# Reading a Nanobody Interface, Edit by Edit

The target is a DUF1652 domain-containing protein from Pseudomonas.

Target sequence: MAKMPLKVAVLHIRQYFQPLVVNITPLTSRTMDVTLLDPKTGESVTLQAIPCRRMISPAELFQLINLIESQAEARMPSVFSSHFVNKLHQL

Starting nanobody, numbered sequentially from its first residue: QVQLVETGGGSVQAGDSLTLSCAASERLIGVLTEGWYRQVPGKEREPVAALSVSAGRTNYADSVEGRFTISRDNAKNTMYLRMSSLKPEDTAVYYCAAKVITPNWYLRDYWGQGTQVTVSS

Structure prediction before any mutation:
Amino acid sequence: MAKMPLKVAVLHIRQYFQPLVVNITPLTSRTMDVTLLDPKTGESVTLQAIPCRRMISPAELFQLINLIESQAEARMPSVFSSHFVNKLHQL
Amino acid sequence: QVQLVETGGGSVQAGDSLTLSCAASERLIGVLTEGWYRQVPGKEREPVAALSVSAGRTNYADSVEGRFTISRDNAKNTMYLRMSSLKPEDTAVYYCAAKVITPNWYLRDYWGQGTQVTVSS
């Protein structure tokens, strides 16, 4: 099972949530704050104390993205409605 | 190798309904988002509807909101697009797609081959 450094996992997280701007602030070796910002409206949400590790497995990245999305959607539902359709790969 | 396969396309008249289906050839693991795109010849492929697997959240392009519904039957590993009140402007090739975290750390998109929907006035 290959693991990646958290900073590499953050790149995948940013890609997944585009066009929302994602900012990650590590708090401890095991927690971080995640801010998602809608660049069109300036609306943002900060998710506090999200669990993280220095080295992330594929399963952990999947779980982390789902956790961030679920919590962010609860806080900014209309923003997530408008942005989800554009996340799939374009030709 | 995973393939997504669309079915249910066809020719109908304005005001009719159609339901498109999207099945994966094998179980996908790590699916984050599923959705539908459409393309009119000579134009860019445009998003139609998406479903976030974790949140159960749906979203729609403005042009189809209120008329189209995306859903998933997890037992059948099949995603659906129910299209009602169809307009000639909905004529396009419809593609299903899924965004997945692979075991080797890529966000990967899977696409179907497309199914034609034609709406006559």
């Amino acid at each position: 099972m290959a693991k990646m450094p958290l900073k590499v996992a953050v790149l995948h997280i940013r890609q997944y949530f585009q066009p929302l701007v994602v900012n990650i602030t590590p708090l401890t070796s095991r927690t971080m704050d995640v801010t998602l910002l809608d660049p069109k409206t300036g609306e943002s949400v900060t998710l506090q104390a999200i669990p993280c590790r220095r080295m992330i497995s594929p399963a952990e990245l999947f779980q982390l993205i789902n956790l961030i999305e679920s919590q962010a959607e609860a806080r900014m539902p209309s923003v997530f409605s408008s942005h989800f359709v554009n996340k799939l790969h374009q030709l | 190798q995973v393939q997504l396969v669309e079915t249910g396309g066809g020719s109908v008249q304005a005001g009719d309904s159609l339901t498109l289906s999207c099945a994966a050839s094998e179980r996908l693991i790590g699916v984050l988002t599923e959705g539908w795109y459409r393309q009119v010849p000579g134009k860019e492929r445009e998003p139609v509807a998406a479903l976030s697997v974790s949140a159960g959240r749906t979203n729609y392009a403005d042009s189809v909101e209120g008329r189209f519904t995306i859903s998933r039957d997890n037992a059948k590993n099949t995603m659906y697009l129910r299209m009602s009140s169809l307009k000639p402007e909905d004529t396009a090739v419809y593609y299903c797609a899924a965004k997945v975290i692979t075991p080797n750390w890529y966000l990967r998109d899977y696409w179907g081959q497309g199914t034609q929907v034609t709406v006559s006035s």

Every structure and every binding outcome below is computed, not measured.

## CDR1 beside Pro58 and Phe62

The first mutant carries Gly30Arg, in CDR1. Glycine has no side chain, and here it only comes near the target's Phe62. Is the predicted effect of Gly30Arg on affinity positive, negative, or null?

Prediction: Positive, by a large margin. Arg30 now lies against the target's Pro58 and Phe62, and the binder's Thr33 gains contact with the target's Asn86. A likely reason is reach: a long side chain covers a surface that glycine leaves open. Arg30 joins the reference.

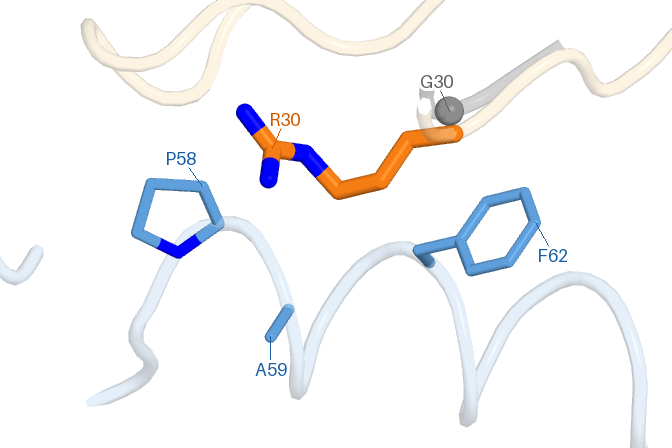
Close-up of Gly30Arg near the target's Pro58, Ala59 and Phe62, with the old side chain in gray, the new one in orange and the target's residues in blue. Dashes in these pictures mark polar contacts in a single prediction; the text counts only contacts that most of the models share.

## CDR2 and the target's glutamates

The next mutant combines Arg57His in CDR2 with Leu107Ser in CDR3. In the reference, Arg57 forms salt bridges with the target's Glu69 and Glu73 and touches Phe80, while Leu107 rests on the target's Gln15 and Tyr16. Does this pair of edits raise, lower, or preserve predicted binding to the target?

Prediction: Lowers it, by a large margin. His57 keeps only Glu73, through a hydrogen bond, and Ser107 has no steady contact with the target. The likely cost is lost charge pairing on one side and lost nonpolar contact on the other, but the edits arrive together, so the blame cannot be divided.

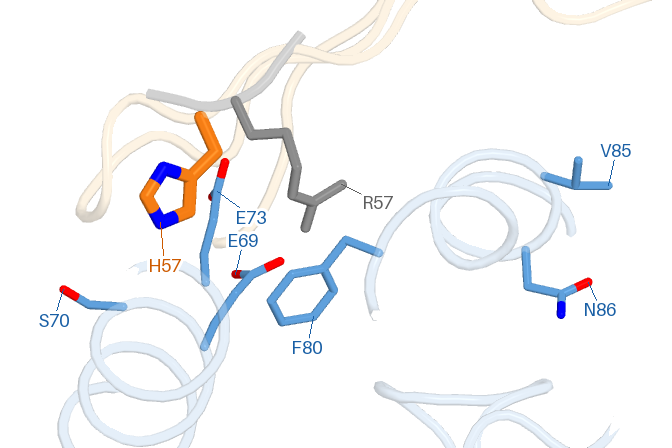
Close-up of Arg57His near the target's Glu69, Glu73 and Phe80.

Now Arg57Asp is tried alone, replacing the same salt bridges to the target's Glu69 and Glu73 with a side chain of opposite charge. Which better describes the mutant's predicted behavior: a stronger binder than the reference, or a weaker one?

Prediction: A weaker one. Asp57 sits close to the target's Glu73, and contact with Phe80 is gone. Like charges repel, which probably explains the drop. Small gains elsewhere, such as the binder's Ser52 meeting the target's Phe84, do not make up for it.

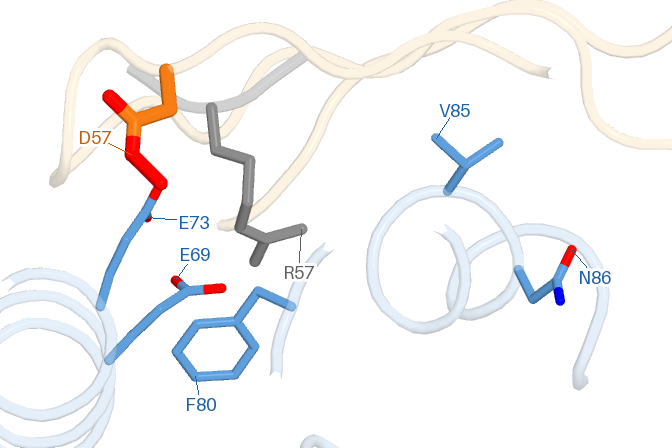
Close-up of Arg57Asp near the target's Glu69, Glu73 and Phe80.

## CDR3 between Tyr16 and Leu88

This mutant makes two CDR3 edits, Lys99Leu and Trp105Val. Lys99 touches the target's Tyr16 and Leu88; Trp105 covers Ala2, Met4 and Pro58. Is the predicted effect of the two edits on affinity positive, negative, or null?

Prediction: Positive. Leu99 keeps both of the old lysine's contacts, while Val105 only comes near the target's His12. The binder's Asp109 also loses its hydrogen bond to the backbone of the target's His89. The contact list, shorter overall, does not explain the gain. One possibility is that a nonpolar side chain suits Leu88 better than a charged one. Both edits join the reference, with their separate shares unknown.

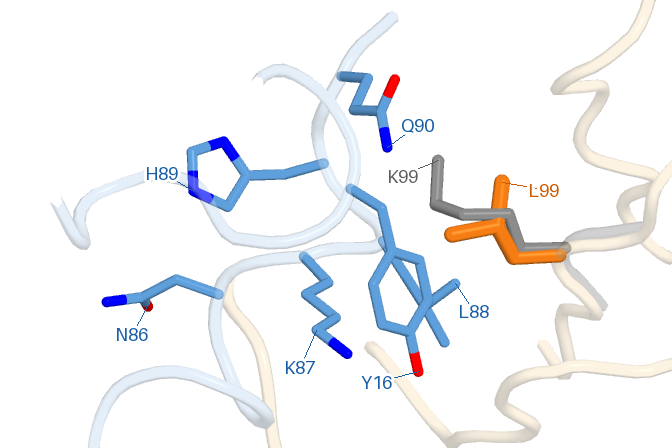
Close-up of Lys99Leu near the target's Tyr16 and Leu88.

## CDR2 along Glu69, Glu73 and Phe80

Arg57 is still in the reference, paired with the target's Glu69 and Glu73 and touching Phe80. Arg57Met swaps it for a long, uncharged side chain. Does Arg57Met raise, lower, or preserve predicted binding to the target?

Prediction: Lowers it. Met57 still touches Glu69, Glu73 and Phe80, so contact is largely kept while the salt bridges disappear. Loss of charge pairing is the likely reason. The binder's Ser54 also gives up its hydrogen bond to the target's Asn66.

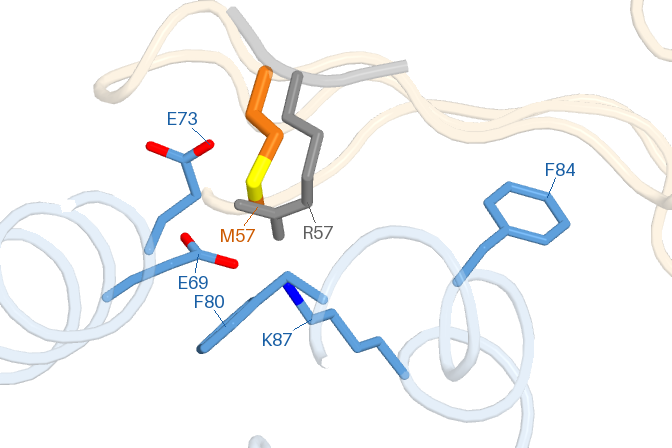
Close-up of Arg57Met near the target's Glu69, Glu73 and Phe80.

The next mutant has three edits: Ser52Phe and Arg57Leu in CDR2, and Asp109Val in CDR3. Ser52 hydrogen-bonds to the target's Glu69, Arg57 makes its two salt bridges, and Asp109 is only loosely near the target's Leu88, Gln90 and Leu91. Which better describes the mutant's predicted behavior: a stronger binder than the reference, or a weaker one?

Prediction: A weaker one. Phe52 lies on Glu69 and Lys87, Leu57 on Glu73 and Phe80, and Val109 on Leu91, all residues of the target. Nonpolar side chains now face charged ones, and the polar links to Glu69 are lost, a plausible cause. No single edit can be held responsible.

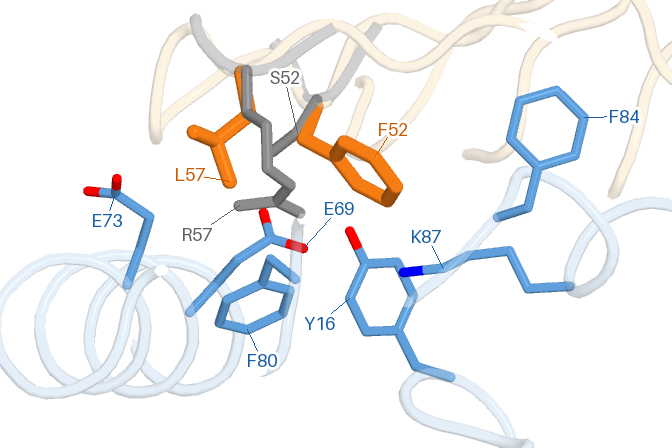
Close-up of Arg57Leu and Ser52Phe near the target's Glu69, Glu73, Phe80 and Lys87.

Asn59Leu changes another CDR2 position. Asn59 hydrogen-bonds through its side chain to the backbone of the target's Phe80 and Ser81, and touches Phe84. Is the predicted effect of Asn59Leu on affinity positive, negative, or null?

Prediction: Negative. Leu59 still touches Phe80, Ser81 and Phe84, but a hydrocarbon side chain cannot form hydrogen bonds, and that is the likely cost. Elsewhere, the binder's Arg57 loses its salt bridge with the target's Glu69.

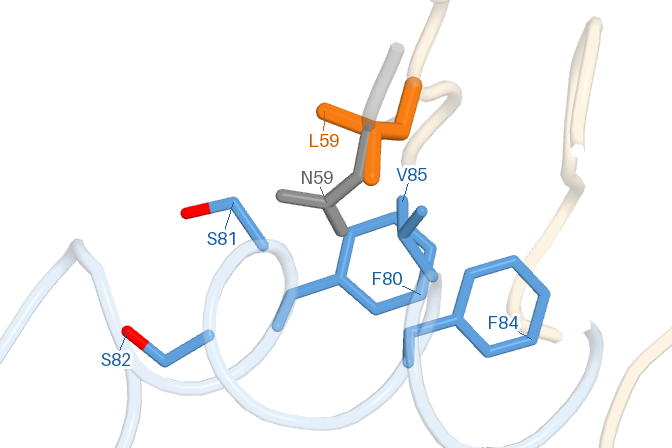
Close-up of Asn59Leu near the target's Phe80, Ser81 and Phe84.

## CDR1 and CDR3 around Tyr16

Two CDR1 edits come together here, Arg30Lys and Leu32Asp. Arg30 touches the target's Ala59 and Phe62; Leu32 sits among Tyr16, Phe62 and Ile65. Does this pair raise, lower, or preserve predicted binding to the target?

Prediction: Lowers it, by a large margin. The model finds no placement it can trust for this mutant, so there are no new contacts to interpret. A negative charge put among the target's nonpolar side chains is a likely problem, though the lysine's share is unknown.

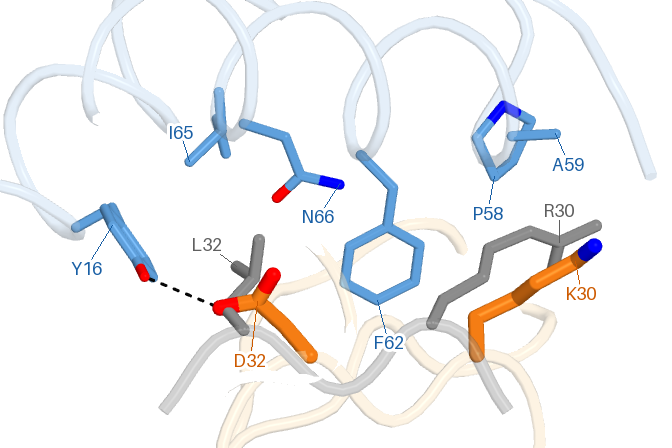
Close-up of Leu32Asp and Arg30Lys near the target's Tyr16, Ala59, Phe62 and Ile65.

In CDR3, Leu107 touches the target's His12, Gln15 and Tyr16. Leu107Lys puts a positive charge there. Which better describes the mutant's predicted behavior: a stronger binder than the reference, or a weaker one?

Prediction: A weaker one, by a large margin. Lys107 gains a hydrogen bond to the target's Gln15 but no longer touches His12 or Tyr16. The new polar link probably does not repay the lost nonpolar contact.

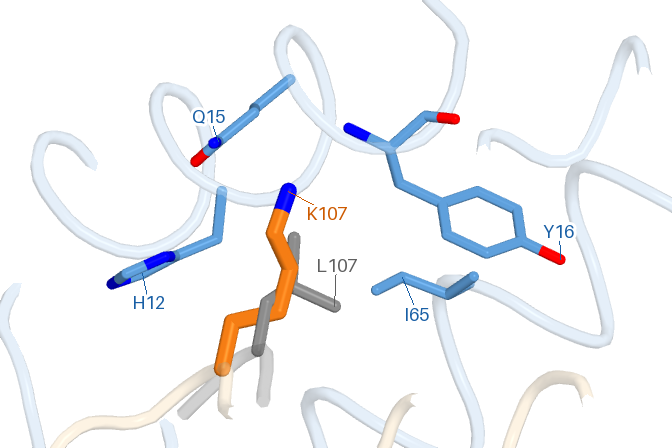
Close-up of Leu107Lys near the target's His12, Gln15 and Tyr16.

The next mutant combines Leu32Tyr in CDR1 with Ala50Ser and Asn59Gly in CDR2. Leu32 touches the target's Tyr16, Phe62 and Ile65, Ala50 touches Phe84, and Asn59 hydrogen-bonds to the backbone of Phe80 and Ser81. Is the predicted effect of the three edits on affinity positive, negative, or null?

Prediction: Negative, by a large margin. Again the modelled placement is too uncertain to supply contacts. Glycine has no side chain to replace asparagine's hydrogen bonds, which may contribute, but the three effects cannot be separated.

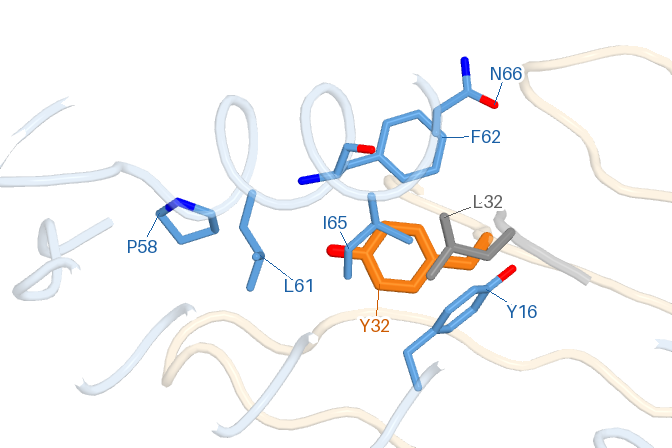
Close-up of Leu32Tyr near the target's Tyr16, Phe62 and Ile65.

## CDR1 and CDR2 across Glu69 and Asn66

This mutant joins Thr33Lys in CDR1 to Ser54Tyr and Arg57Met in CDR2. Thr33 hydrogen-bonds to the target's Tyr16, Ser54 hydrogen-bonds to Asn66, and Arg57 pairs with Glu69 and Glu73. Do the three edits raise, lower, or preserve predicted binding to the target?

Prediction: Raises it. Lys33 forms a salt bridge with the target's Glu69, Tyr54 covers Asn66 and Ser70, and Met57 touches Glu69, Glu73 and Phe80. Lys33 may restore part of the charge pairing that Arg57 gives up, which would fit with Met57 looking unfavorable on its own. All three edits enter the reference as a group.

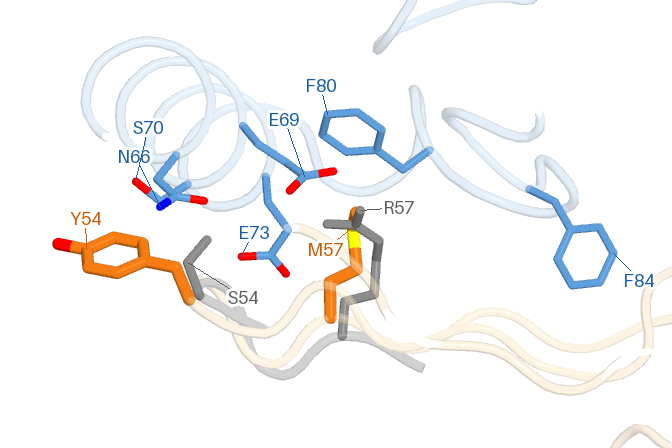
Close-up of Arg57Met and Ser54Tyr near the target's Asn66, Glu69, Ser70, Glu73 and Phe80.

Tyr54, now in the reference, touches the target's Asn66 and Ser70. Tyr54Ile replaces the aromatic ring with a smaller nonpolar side chain. Which better describes the mutant's predicted behavior: a stronger binder than the reference, or a weaker one?

Prediction: Neither; it is expected to bind about equally well. Ile54 keeps Asn66 and exchanges Ser70 for Phe62 on the target, a trade that may simply balance. The reference keeps Tyr54.

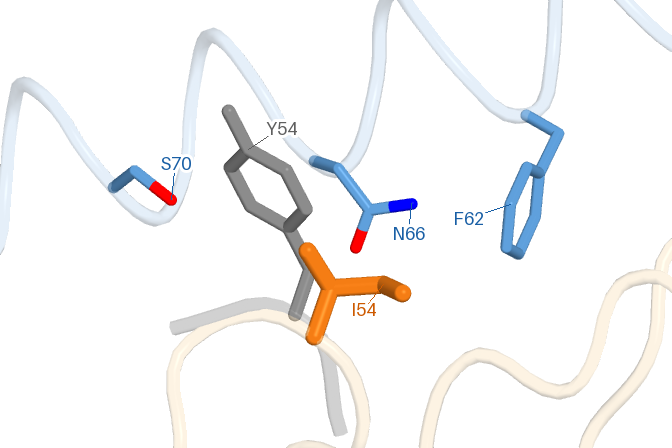
Close-up of Tyr54Ile near the target's Phe62, Asn66 and Ser70.

## CDR3 and its neighbors

Three edits come next: Tyr54Ser in CDR2, with Tyr106Arg and Asp109Tyr in CDR3. Tyr54 touches the target's Asn66 and Ser70, Tyr106 covers Met4, His12 and Pro58, and Asp109 is only loosely near Leu88. Is their predicted combined effect on affinity positive, negative, or null?

Prediction: Negative, by a large margin. Ser54 hydrogen-bonds to the target's Asn66, Arg106 keeps only His12, and Tyr109 meets Leu91. The binder's Lys33 also loses its salt bridge with the target's Glu69, a plausible part of the cost. Which edit matters most stays open.

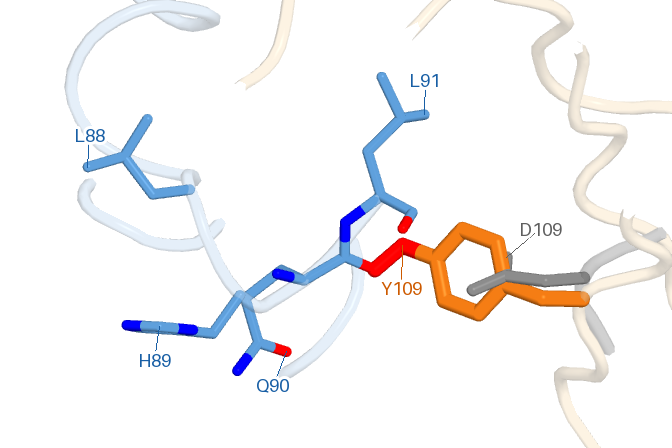
Close-up of Asp109Tyr near the target's Leu88 and Leu91.

Another mutant pairs Leu99Gln with Leu107Trp, both in CDR3. Leu99 touches the target's Tyr16, and Leu107 touches His12, Gln15 and Tyr16. Does the pair raise, lower, or preserve predicted binding to the target?

Prediction: Lowers it, by a large margin. Gln99 is left with only loose proximity to the target. Trp107 gains a hydrogen bond to Gln15 and contact with Ile65, but loses His12. Polar glutamine may suit the spot beside Tyr16 poorly, though tryptophan's bulk could matter as much.

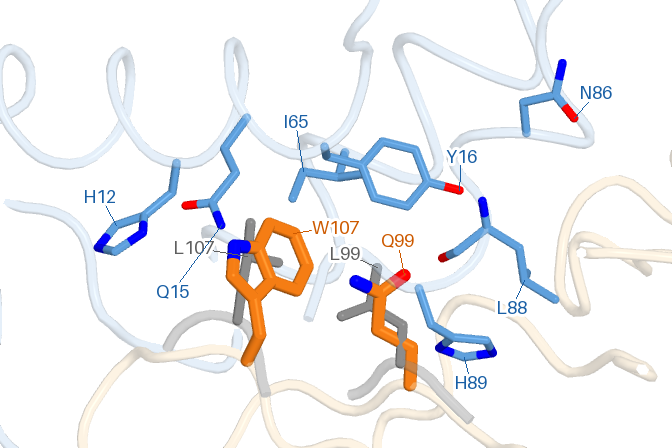
Close-up of Leu107Trp and Leu99Gln near the target's His12, Gln15, Tyr16 and Ile65.

Leu32Ala in CDR1 now comes with Tyr54Phe in CDR2. Leu32 touches the target's Tyr16, Phe62 and Ile65; Tyr54 touches Asn66 and Ser70. Which better describes the mutant's predicted behavior: a stronger binder than the reference, or a weaker one?

Prediction: A weaker one, by a large margin. Ala32 keeps only Tyr16, while Phe54 touches the target's Phe62 and Asn66. Alanine is probably too small to fill leucine's place, but the pairing leaves some doubt.

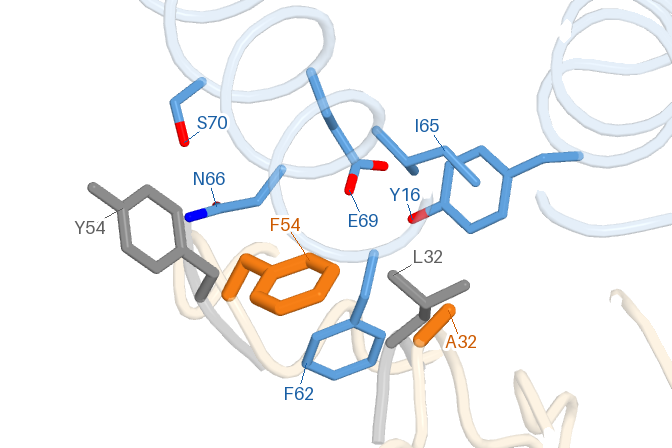
Close-up of Tyr54Phe and Leu32Ala near the target's Tyr16, Phe62, Ile65 and Asn66.

Tyr106Ser is a single CDR3 edit. Tyr106 covers the target's Met4, His12 and Pro58. Is the predicted effect of Tyr106Ser on affinity positive, negative, or null?

Prediction: Positive. Ser106 touches only His12, but the neighboring Val105 now reaches the target's Ala2, Ser57 and Leu61. The smaller serine may leave room for valine to engage. Ser106 joins the reference.

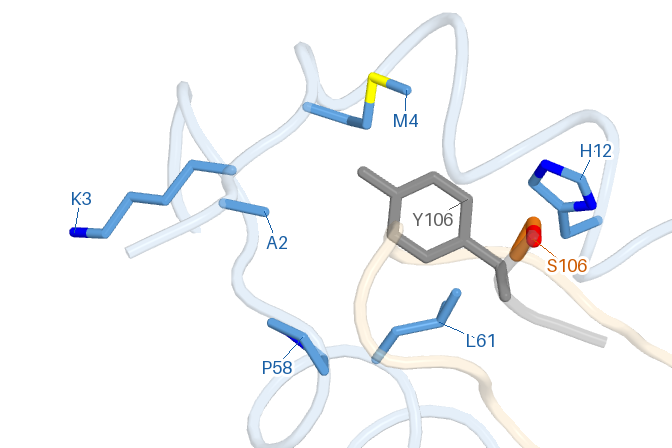
Close-up of Tyr106Ser near the target's Ala2, Met4, His12, Pro58 and Leu61.

The next mutant combines Leu32Trp in CDR1 with Val105Met in CDR3. Leu32 sits among the target's Tyr16, Phe62 and Ile65; Val105 now touches a broad patch from Ala2 to Met4 and from Ile56 to Pro58, plus Leu61. Do these edits raise, lower, or preserve predicted binding to the target?

Prediction: Lowers it, by a large margin. No trustworthy placement emerges, so contacts cannot explain the result. Both new side chains are larger than the old ones, and crowding is one possibility.

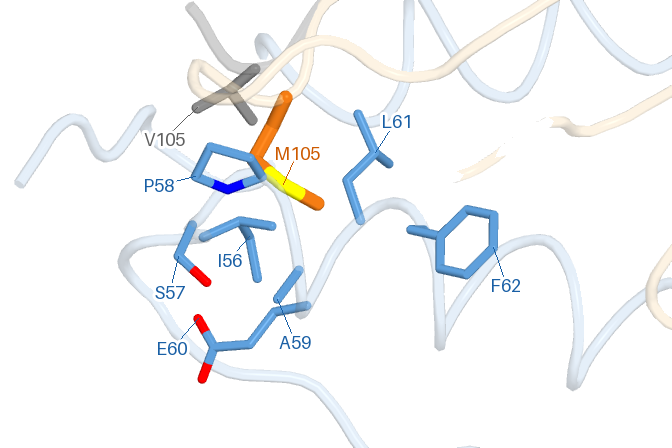
Close-up of Val105Met, laid onto the earlier design's pose, near the target's Ile56, Ser57, Pro58 and Leu61.

## The overall best

The best design is the reference as Tyr106Ser leaves it. It carries Gly30Arg, Thr33Lys, Ser54Tyr, Arg57Met, Lys99Leu, Trp105Val and Tyr106Ser, and is predicted to bind far more strongly than the start.

Final nanobody sequence: QVQLVETGGGSVQAGDSLTLSCAASERLIRVLKEGWYRQVPGKEREPVAALSVYAGMTNYADSVEGRFTISRDNAKNTMYLRMSSLKPEDTAVYYCAALVITPNVSLRDYWGQGTQVTVSS

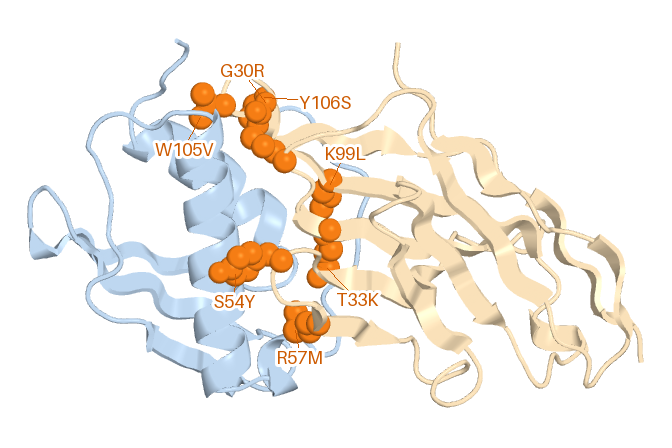
The whole final complex, with the target in pale blue, the binder in pale orange and the side chains that differ from the start as orange spheres.

## What this target wants from a binder

The predictions favor a nonpolar core ringed by polar and charged contacts. At position 32, leucine fits among the target's Tyr16, Phe62 and Ile65; aspartate, tyrosine, alanine and tryptophan all appear in much weaker mutants, though always alongside other edits. At 107, leucine is also favored: lysine fails on its own, and serine and tryptophan fail in combinations. Leucine at 99 and valine at 105 belong to the best design, but neither is tested alone.

Around that core, a long arginine at 30 covers Pro58 and Phe62. The target's Glu69 and Glu73 favor a positive partner and disfavor a negative one. Arginine at 57 can serve, or lysine at 33 with methionine at 57, but methionine without that lysine is predicted to be weaker. Asparagine at 59 is worth keeping for its hydrogen bonds to the target's backbone.

Position 54 tolerates tyrosine or isoleucine equally, and a small serine at 106 is preferred to tyrosine. The predictions advise against charge or lost bulk in the nonpolar core, and against acidic side chains facing the glutamates.